The target is a hemerythrin-like domain-containing protein from Actinomycetota: MCSYCGCKDIDLIGRYMDEHEQLVNELGILRRACDKQDLDAVQAACAHLAGLMQPHFDSEERSLFAVLREDEDFTEHVDDLCAEHGDLWGLFDAVKQGDFGGYKAFEDRLRVHMDREDNGLFPAAAVSLDGPSWERIMELA

The starting binder is a nanobody: EVQLVESGGGLVQAGESLRLSCAASGSIFDADFIGWYRQPPGKQREGVAAILIGDLAAYAESVKGRFAISKANAKNTVYLQMNSLRPEDTAVYYCKVFLGRDEYWGQGTQVTVSS

Here is the predicted structure of the unmutated complex.
């Protein structure tokens, strides 16, 4: 939570960080449902998580990531984050299909992924991207 | 807890170079973000340079080609090499580290570039 670096003041970054907090809240719900082996609760939590994850990942990939990928310095880092989105869907699907013990791997990977964005990519994008680039990103988001 | 202490600031003439150091009290090897920010007189703090995990270096357009960020993990130290300094580079320079979920800032070091 940085008040001095200015990255949260960029509307899209603030939106994405808020969406990350929503995902963290839903992970707690999913964890409790998995711990109780409550199938109905797991299915409900997974449906809500997917409804948050899909538009969030799609927006990042079509906007911020697409524009950053044009910069050779960012390409590999952004490609890795995109690959992580795919990996996370795989872990999510396993939990949704009944591998409730897999919840911990899914949660740990999603938290690490969000930290890499919140604490790494987003501040770096705020340092390096200019106004026209942000205008393009906002149009695509 | 990690403490950050900047050093290397001072008064220089335009066109000269300075090297800033940011010494960390603990390991910064796994930091998600290590960066330099500056606050010019009467202005808001702005980003200058950053290193992300995987050693990606990012720079503000105004300093690209003149400044270079680096780190020495064995020394727990981050550097900012500032070449071809201009009067508009005058500011208090701060280092910042994100380690895990925690944000750490140094106290700052003054850089003054006279014309």
């Amino acid at each position: 939570m940085c008040s001095y670096c200015g990255c949260k003041d960029i509307d899209l970054i603030g939106r994405y960080m808020d969406e990350h907090e929503q995902l963290v809240n839903e992970l707690g719900i999913l964890r409790r449902a998995c711990d109780k082996q409550d199938l109905d609760a797991v299915q409900a939590a997974c449906a809500h998580l997917a409804g948050l994850m899909q538009p969030h990942f799609d927006s990042e990939e079509r906007s911020l990531f697409a524009v950053l990928r044009e910069d050779e310095d960012f390409t590999e880092h952004v490609d890795d984050l995109c690959a992580e989105h795919g990996d996370l869907w795989g872990l999510f699907d396993a939990v949704k299909q009944g591998d409730f013990g897999g919840y911990k791997a899914f949660e740990d990977r999603l938290r690490v992924h969000m930290d890499r964005e919140d604490n790494g990519l987003f501040p770096a994008a705020a340092v390096s991207l200019d106004g026209p680039s942000w205008e393009r990103i906002m149009e695509l988001a | 807890e990690v403490q950050l202490v900047e050093s290397g600031g001072g008064l220089v003439q335009a066109g000269e170079s300075l090297r800033l150091s940011c010494a960390a009290s603990g390991s910064i090897f796994d930091a998600d973000f290590i960066g330099w920010y500056r606050q010019p007189p009467g202005k808001q703090r702005e980003g200058v340079a950053a290193i992300l995990i995987g050693d990606l270096a990012a720079y503000a357009e105004s300093v690209k080609g003149r400044f270079a960020i680096s780190k020495a993990n064995a020394k727990n130290t981050v550097y900012l090499q500032m070449n071809s300094l201009r009067p508009e580079d005058t500011a208090v320079y701060y280092c910042k580290v994100f380690l895990g979920r925690d944000e750490y800032w140094g106290q700052g070091t003054q850089v003054t570039v006279s014309s």

Numbering is sequential along each chain, rather than by an antibody scheme. The target site combines helical residues (H77, R111, D115, R116, N119, L121, P123, A124, V127, S128) with loop residues (M1 to C5, D73, F74, G120).

The starting binder is the first template, the running best on which each variant is built. Its CDR1 loop meets target N119, G120 and P123, CDR2 lies around target F74, H77 and A124, CDR3 reaches target N119, and the framework covers target Y4 and C5. All structures and outcomes here come from a prediction model, and real binding may differ.

## Variant 1: F33T

Problem: What happens when a CDR1 phenylalanine becomes threonine?

Solution: F33T is predicted to bind far worse. Binder F33 rests against target G120 and P123, and with small, polar threonine the model finds no reliable placement. The ring probably suits the exposed surface beside glycine.

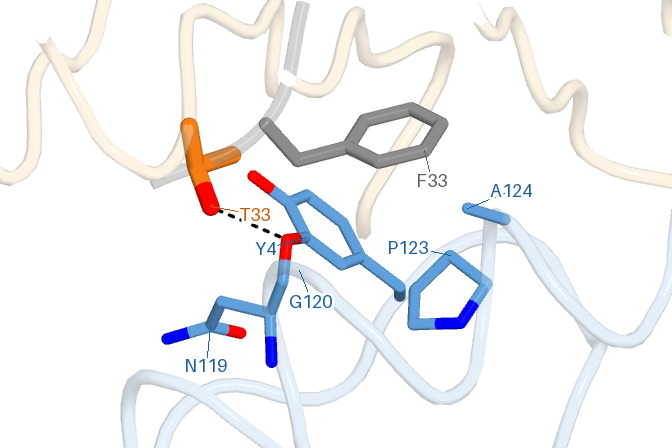
F33T, with the old side chain gray, the new one orange, and target Y4, N119, G120, P123 and A124 blue. Only one of the repeated predictions is pictured each time, with dashes for its possible hydrogen bonds; the discussion ignores those that don't recur across predictions.

## Variant 2: F33L

Problem: How does leucine fare at the same position?

Solution: F33L ranks far lower, again without a dependable pose. Leucine is hydrophobic too, which suggests that the ring's size or flatness matters against target G120 and P123.

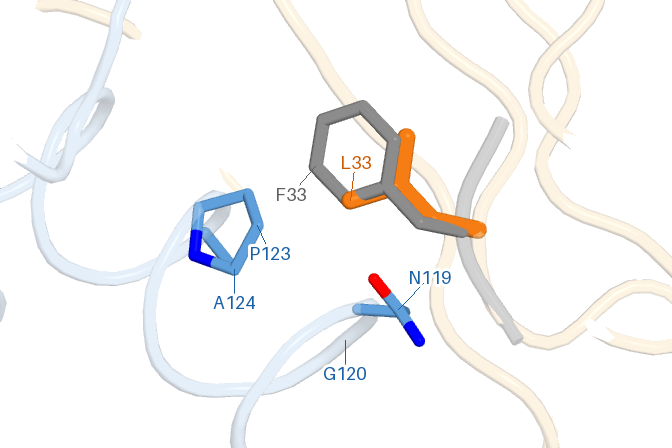
F33L beside target N119, G120, P123 and A124.

## Variant 3: D32N

Problem: What does removing a negative charge from CDR1 do?

Solution: D32N is expected to help greatly and joins the template. Both side chains lean on target N119, while binder Y37 loses its contact with target C5. These contacts do not explain the gain.

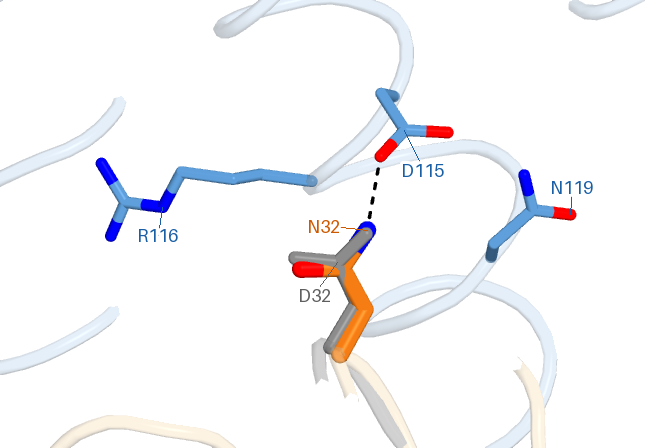
D32N with target D115, R116 and N119.

## Variant 4: I53D

Problem: What if a CDR2 isoleucine becomes an acid?

Solution: I53D ranks higher and is kept. Isoleucine only grazes target H77, whereas aspartate brings a backbone hydrogen bond to it and a salt bridge with target R116. Binder L52 also gains contact with target L121. Charge pairing plausibly drives the improvement.

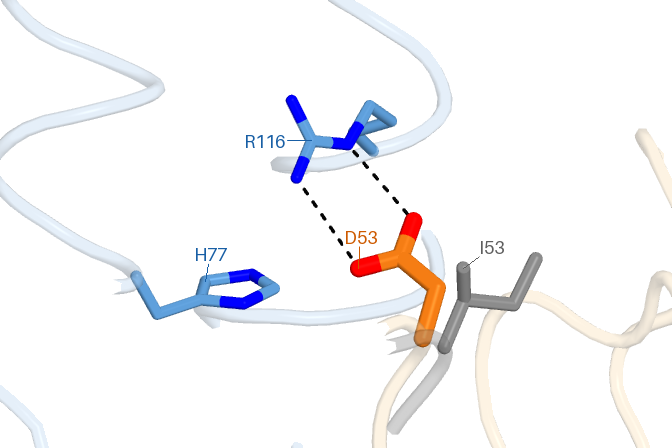
I53D with target H77 and R116.

## Variant 5: L52G

Problem: What follows from removing the neighboring CDR2 side chain?

Solution: L52G is expected to hurt badly. Leucine nestles among target H77, G120, L121 and A124, while glycine holds no lasting contact. Binder F33 also loses target G120 and A124, and binder D53 its backbone hydrogen bond, so leucine seems to steady its neighbors.

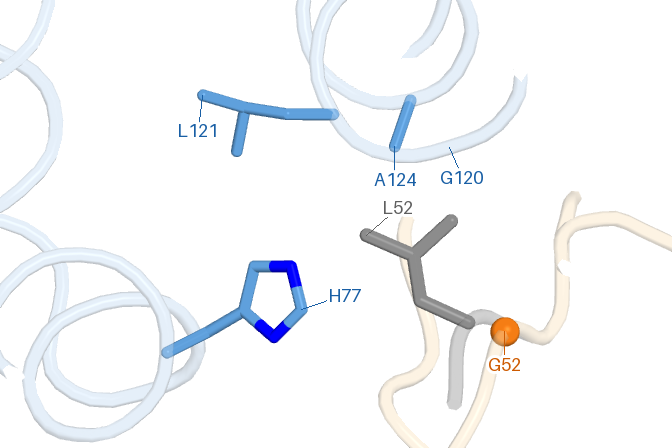
L52G among target H77, G120, L121 and A124.

## Variant 6: A57K

Problem: Does adding a positive charge to CDR2 matter?

Solution: A57K leaves the ranking about level and is not kept. Like alanine, lysine only brushes target D73, forming no salt bridge.

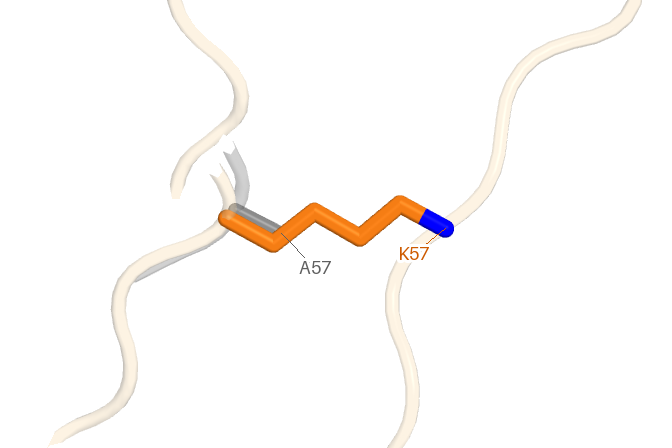
A57K, with no target residue close enough to draw.

## Variant 7: A58H

Problem: How does histidine compare with alanine one step along CDR2?

Solution: A58H is predicted to bind worse. Histidine keeps alanine's contact with target F74 and adds D73. However, binder L56 loses target F74 and H77, and binder D53 loses its backbone hydrogen bond. The larger ring may shift the loop.

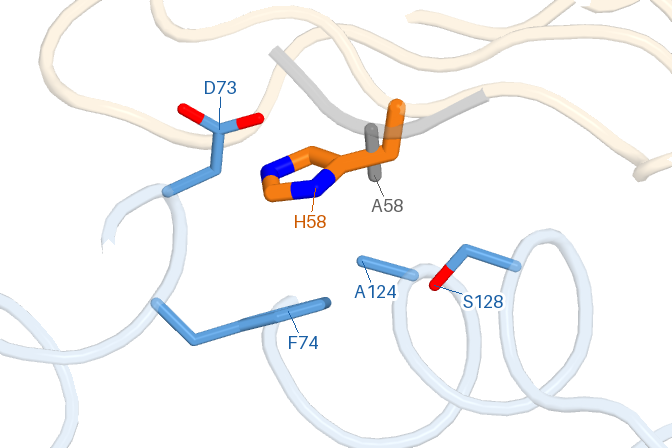
A58H near target D73, F74, A124 and S128.

## Variant 8: F33W+Y59P+K96Y+G100A

Problem: What comes of mutating all three CDRs together?

Solution: F33W+Y59P+K96Y+G100A ranks far lower, with no trustworthy placement. In the template, binder Y59, K96 and G100 only skim the target, while binder F33 lies against target G120, P123 and A124. Tryptophan may crowd that patch, but no single mutation can be blamed.

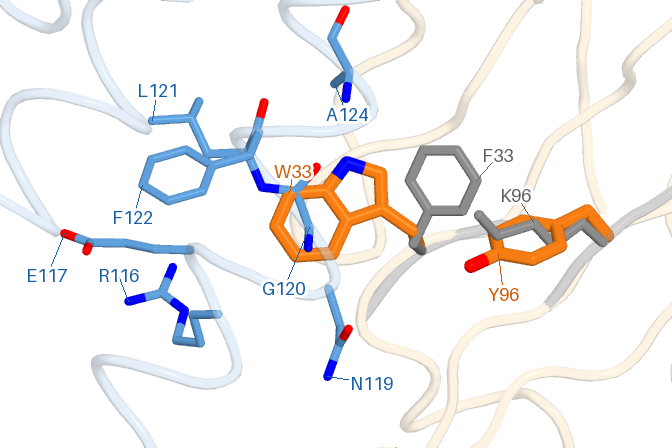
F33W and K96Y laid onto the earlier design's pose, with target R116, E117, N119, G120, L121, F122 and A124.

## Variant 9: A58E

Problem: How does an acid fare at CDR2 position 58?

Solution: A58E is expected to hurt. Glutamate retains contact with target F74 and adds S128, but sits near the target acids D71 and D73. Binder L52 and D53 gain contacts, though D53 loses its backbone hydrogen bond. Repulsion may outweigh the extra packing.

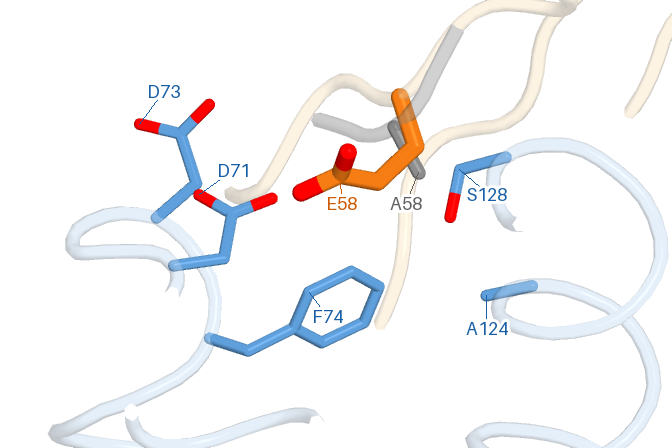
A58E near target D71, D73, F74, A124 and S128.

## Variant 10: L52Q+A57Y+F98Q+R101W

Problem: What do glutamines and aromatics across CDR2 and CDR3 do?

Solution: L52Q+A57Y+F98Q+R101W is predicted to bind far worse. Binder Q52 keeps leucine's neighbors, and Y57 stays peripheral. Binder Q98 adds a hydrogen bond to target N119, and binder W101 trades a like-charge approach to target R111 for contact with D115, D118 and N119. Meanwhile, binder D53 loses its backbone hydrogen bond, and binder A58 loses target F74. Burying polar Q52 may be costly, though this variant does not isolate it.

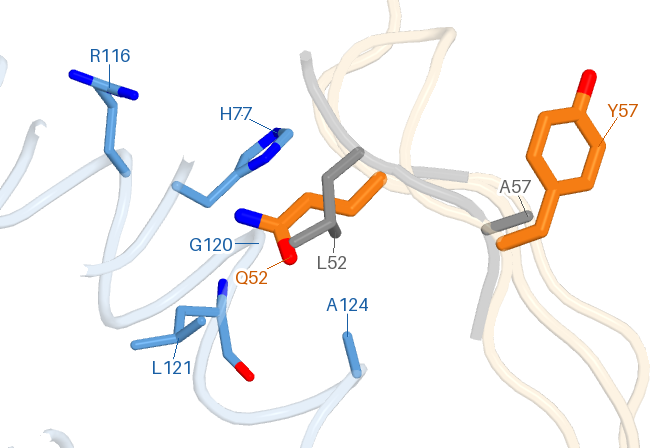
L52Q and A57Y with target H77, R116, G120, L121 and A124.

## Variant 11: F29A+I34L+A58H+F98G

Problem: How does A58H behave alongside CDR1 and CDR3 mutations?

Solution: F29A+I34L+A58H+F98G ranks higher and becomes the template. Binder positions 29 and 34 have no stable target contact before or after. Binder H58 again meets target D73 and F74, with the same losses at binder D53 and L56, while binder L52 gains target F74.

Glycine gives up most of binder F98's contact with target N119, but binder D102 gains a backbone hydrogen bond there, perhaps because CDR3 can settle differently. Since A58H alone ranks lower, something among the other mutations appears to compensate.

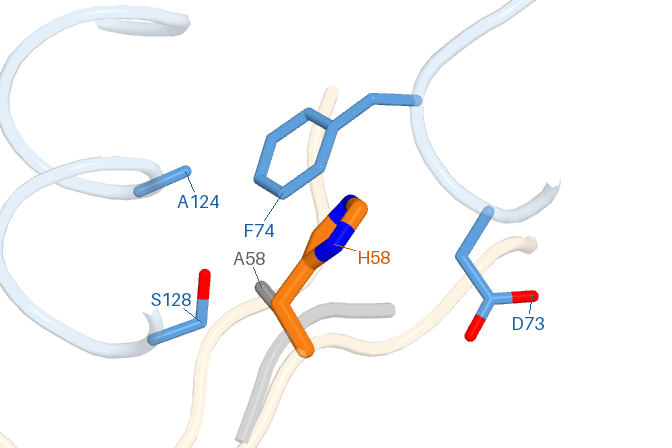
A58H with target D73, F74, A124 and S128.

## Variant 12: F33I+Y59R+K96L+G100H

Problem: How does this template respond to another set spanning the CDRs?

Solution: F33I+Y59R+K96L+G100H is expected to hurt severely, and the pose becomes uncertain. The set alters the binder's F33 ring, its lightly engaged Y59 and K96, and its G100, whose backbone bonds to target N119. Losing the ring may be enough, judging by the single mutations.

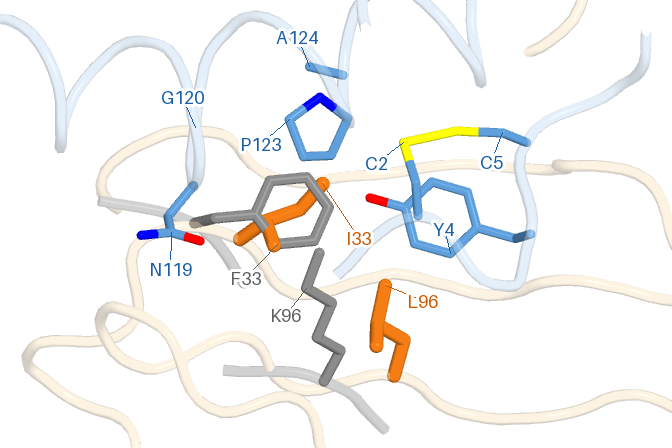
F33I and K96L with target C2, Y4, C5, N119, G120, P123 and A124.

## Variant 13: N32E+L52Y+D53W

Problem: What about an acid in CDR1 and aromatics in CDR2?

Solution: N32E+L52Y+D53W ranks far lower and cannot be reliably placed. In the template, binder N32 hydrogen-bonds to the backbone of target D115, binder L52 is closely surrounded, and binder D53 pairs with target R116. Crowding and altered charges could both contribute.

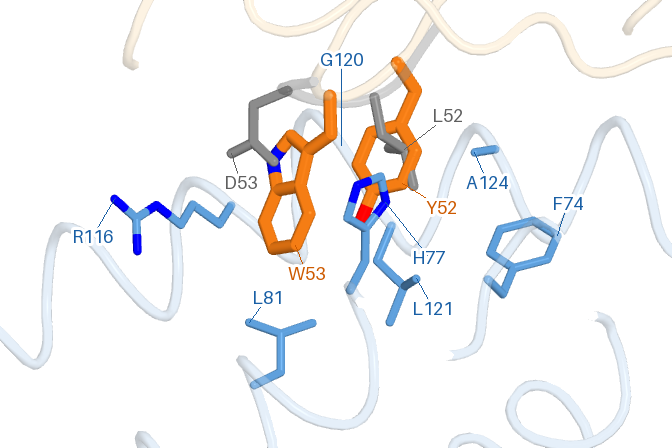
L52Y and D53W with target F74, H77, L81, R116, G120, L121 and A124.

## Variant 14: D55G+L56A+H58N

Problem: What happens when several CDR2 side chains shrink?

Solution: D55G+L56A+H58N is predicted to bind better and is carried forward. Binder position 55 remains unengaged, and A56 has less contact than leucine with target D73. Binder N58 leaves target D73, keeps F74, and hydrogen-bonds to S128 and the A124 backbone. Binder D53's bond to target H77 returns to a backbone one. Asparagine's compact amide seems well matched, though the credit belongs to the set.

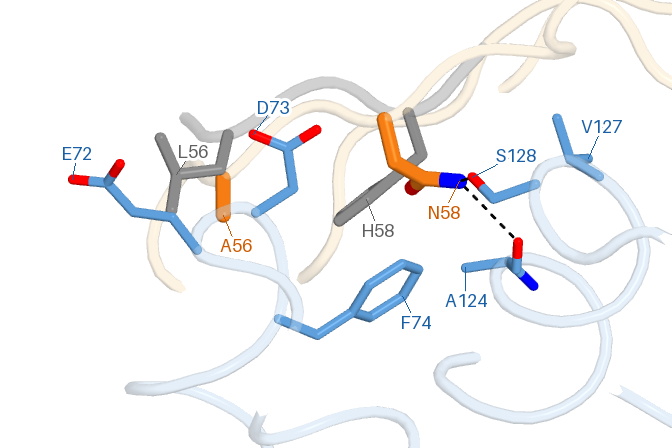
H58N and L56A with target E72, D73, F74, A124, V127 and S128.

## Variant 15: Y59N

Problem: What does asparagine do at the next CDR2 position?

Solution: With Y59N, predicted binding is about unchanged, and the template keeps tyrosine. A backbone hydrogen bond to target S128 gives way to glancing contact with V127 and S128, suggesting that this bond adds little.

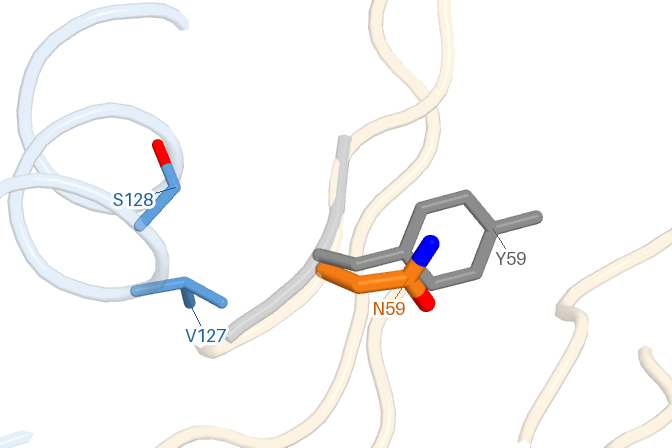
Y59N beside target V127 and S128.

## Variant 16: F33M+A50K+L52T+R101K

Problem: What if hydrophobic CDR1 and CDR2 residues change along with a CDR3 arginine?

Solution: F33M+A50K+L52T+R101K ranks far lower, with no convincing pose. Binder F33, A50 and L52 converge on target A124 in the template, while binder R101 lies near target R111. Disrupting that hydrophobic cluster is a likely cause, but the mutations cannot be separated.

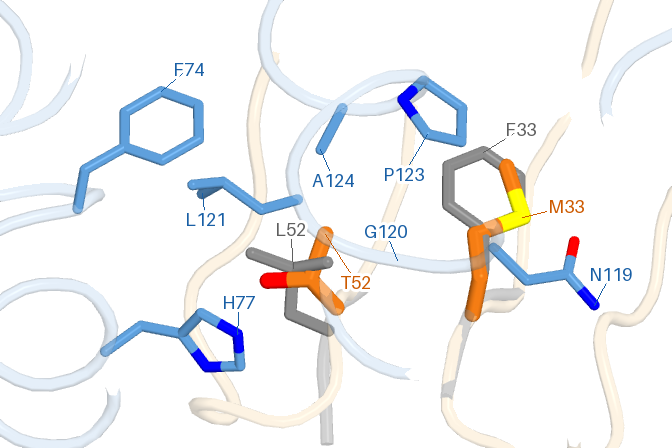
L52T and F33M laid onto the earlier design's pose, with target F74, H77, N119, G120, L121, P123 and A124.

## What the target favors

The best design carries F29A+D32N+I34L+I53D+D55G+L56A+A58N+F98G. It is predicted to bind far better than the start, with a confidently modelled interface.

Its sequence is: EVQLVESGGGLVQAGESLRLSCAASGSIADANFLGWYRQPPGKQREGVAAILDGGAANYAESVKGRFAISKANAKNTVYLQMNSLRPEDTAVYYCKVGLGRDEYWGQGTQVTVSS

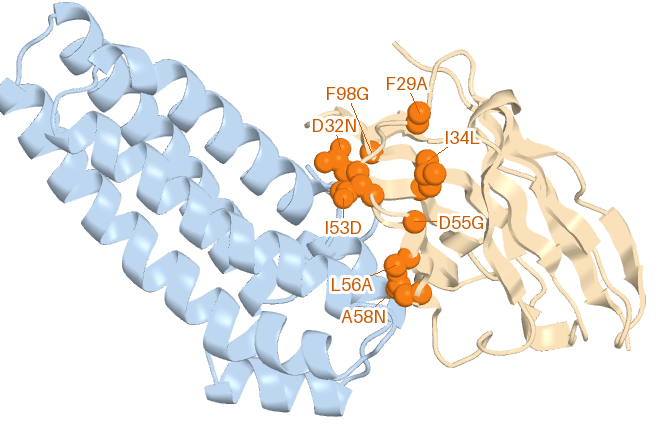
The final complex, with the target pale blue, the binder pale orange, and side chains that differ from the start as orange spheres.

The predictions favor a hydrophobic center of binder F33 and L52, with A50 alongside, covering the target around G120 and A124. Every variant replacing the phenylalanine or the leucine ranks far lower.

Around that center, they favor neutral asparagine over aspartate at binder position 32, and an acid at 53 facing target R116. A compact amide at binder position 58 appears to suit target A124 and S128, though it is only tested in combination. The backbones of binder G100 and D102 hold target N119, while framework Y37 and W105 cover the target's Y4 and C5 patch.

The single mutations at binder positions 57 and 59 make little difference. The predictions argue against an acid at binder position 58, near target D71 and D73, and against trading the hydrophobic center for extra contacts elsewhere.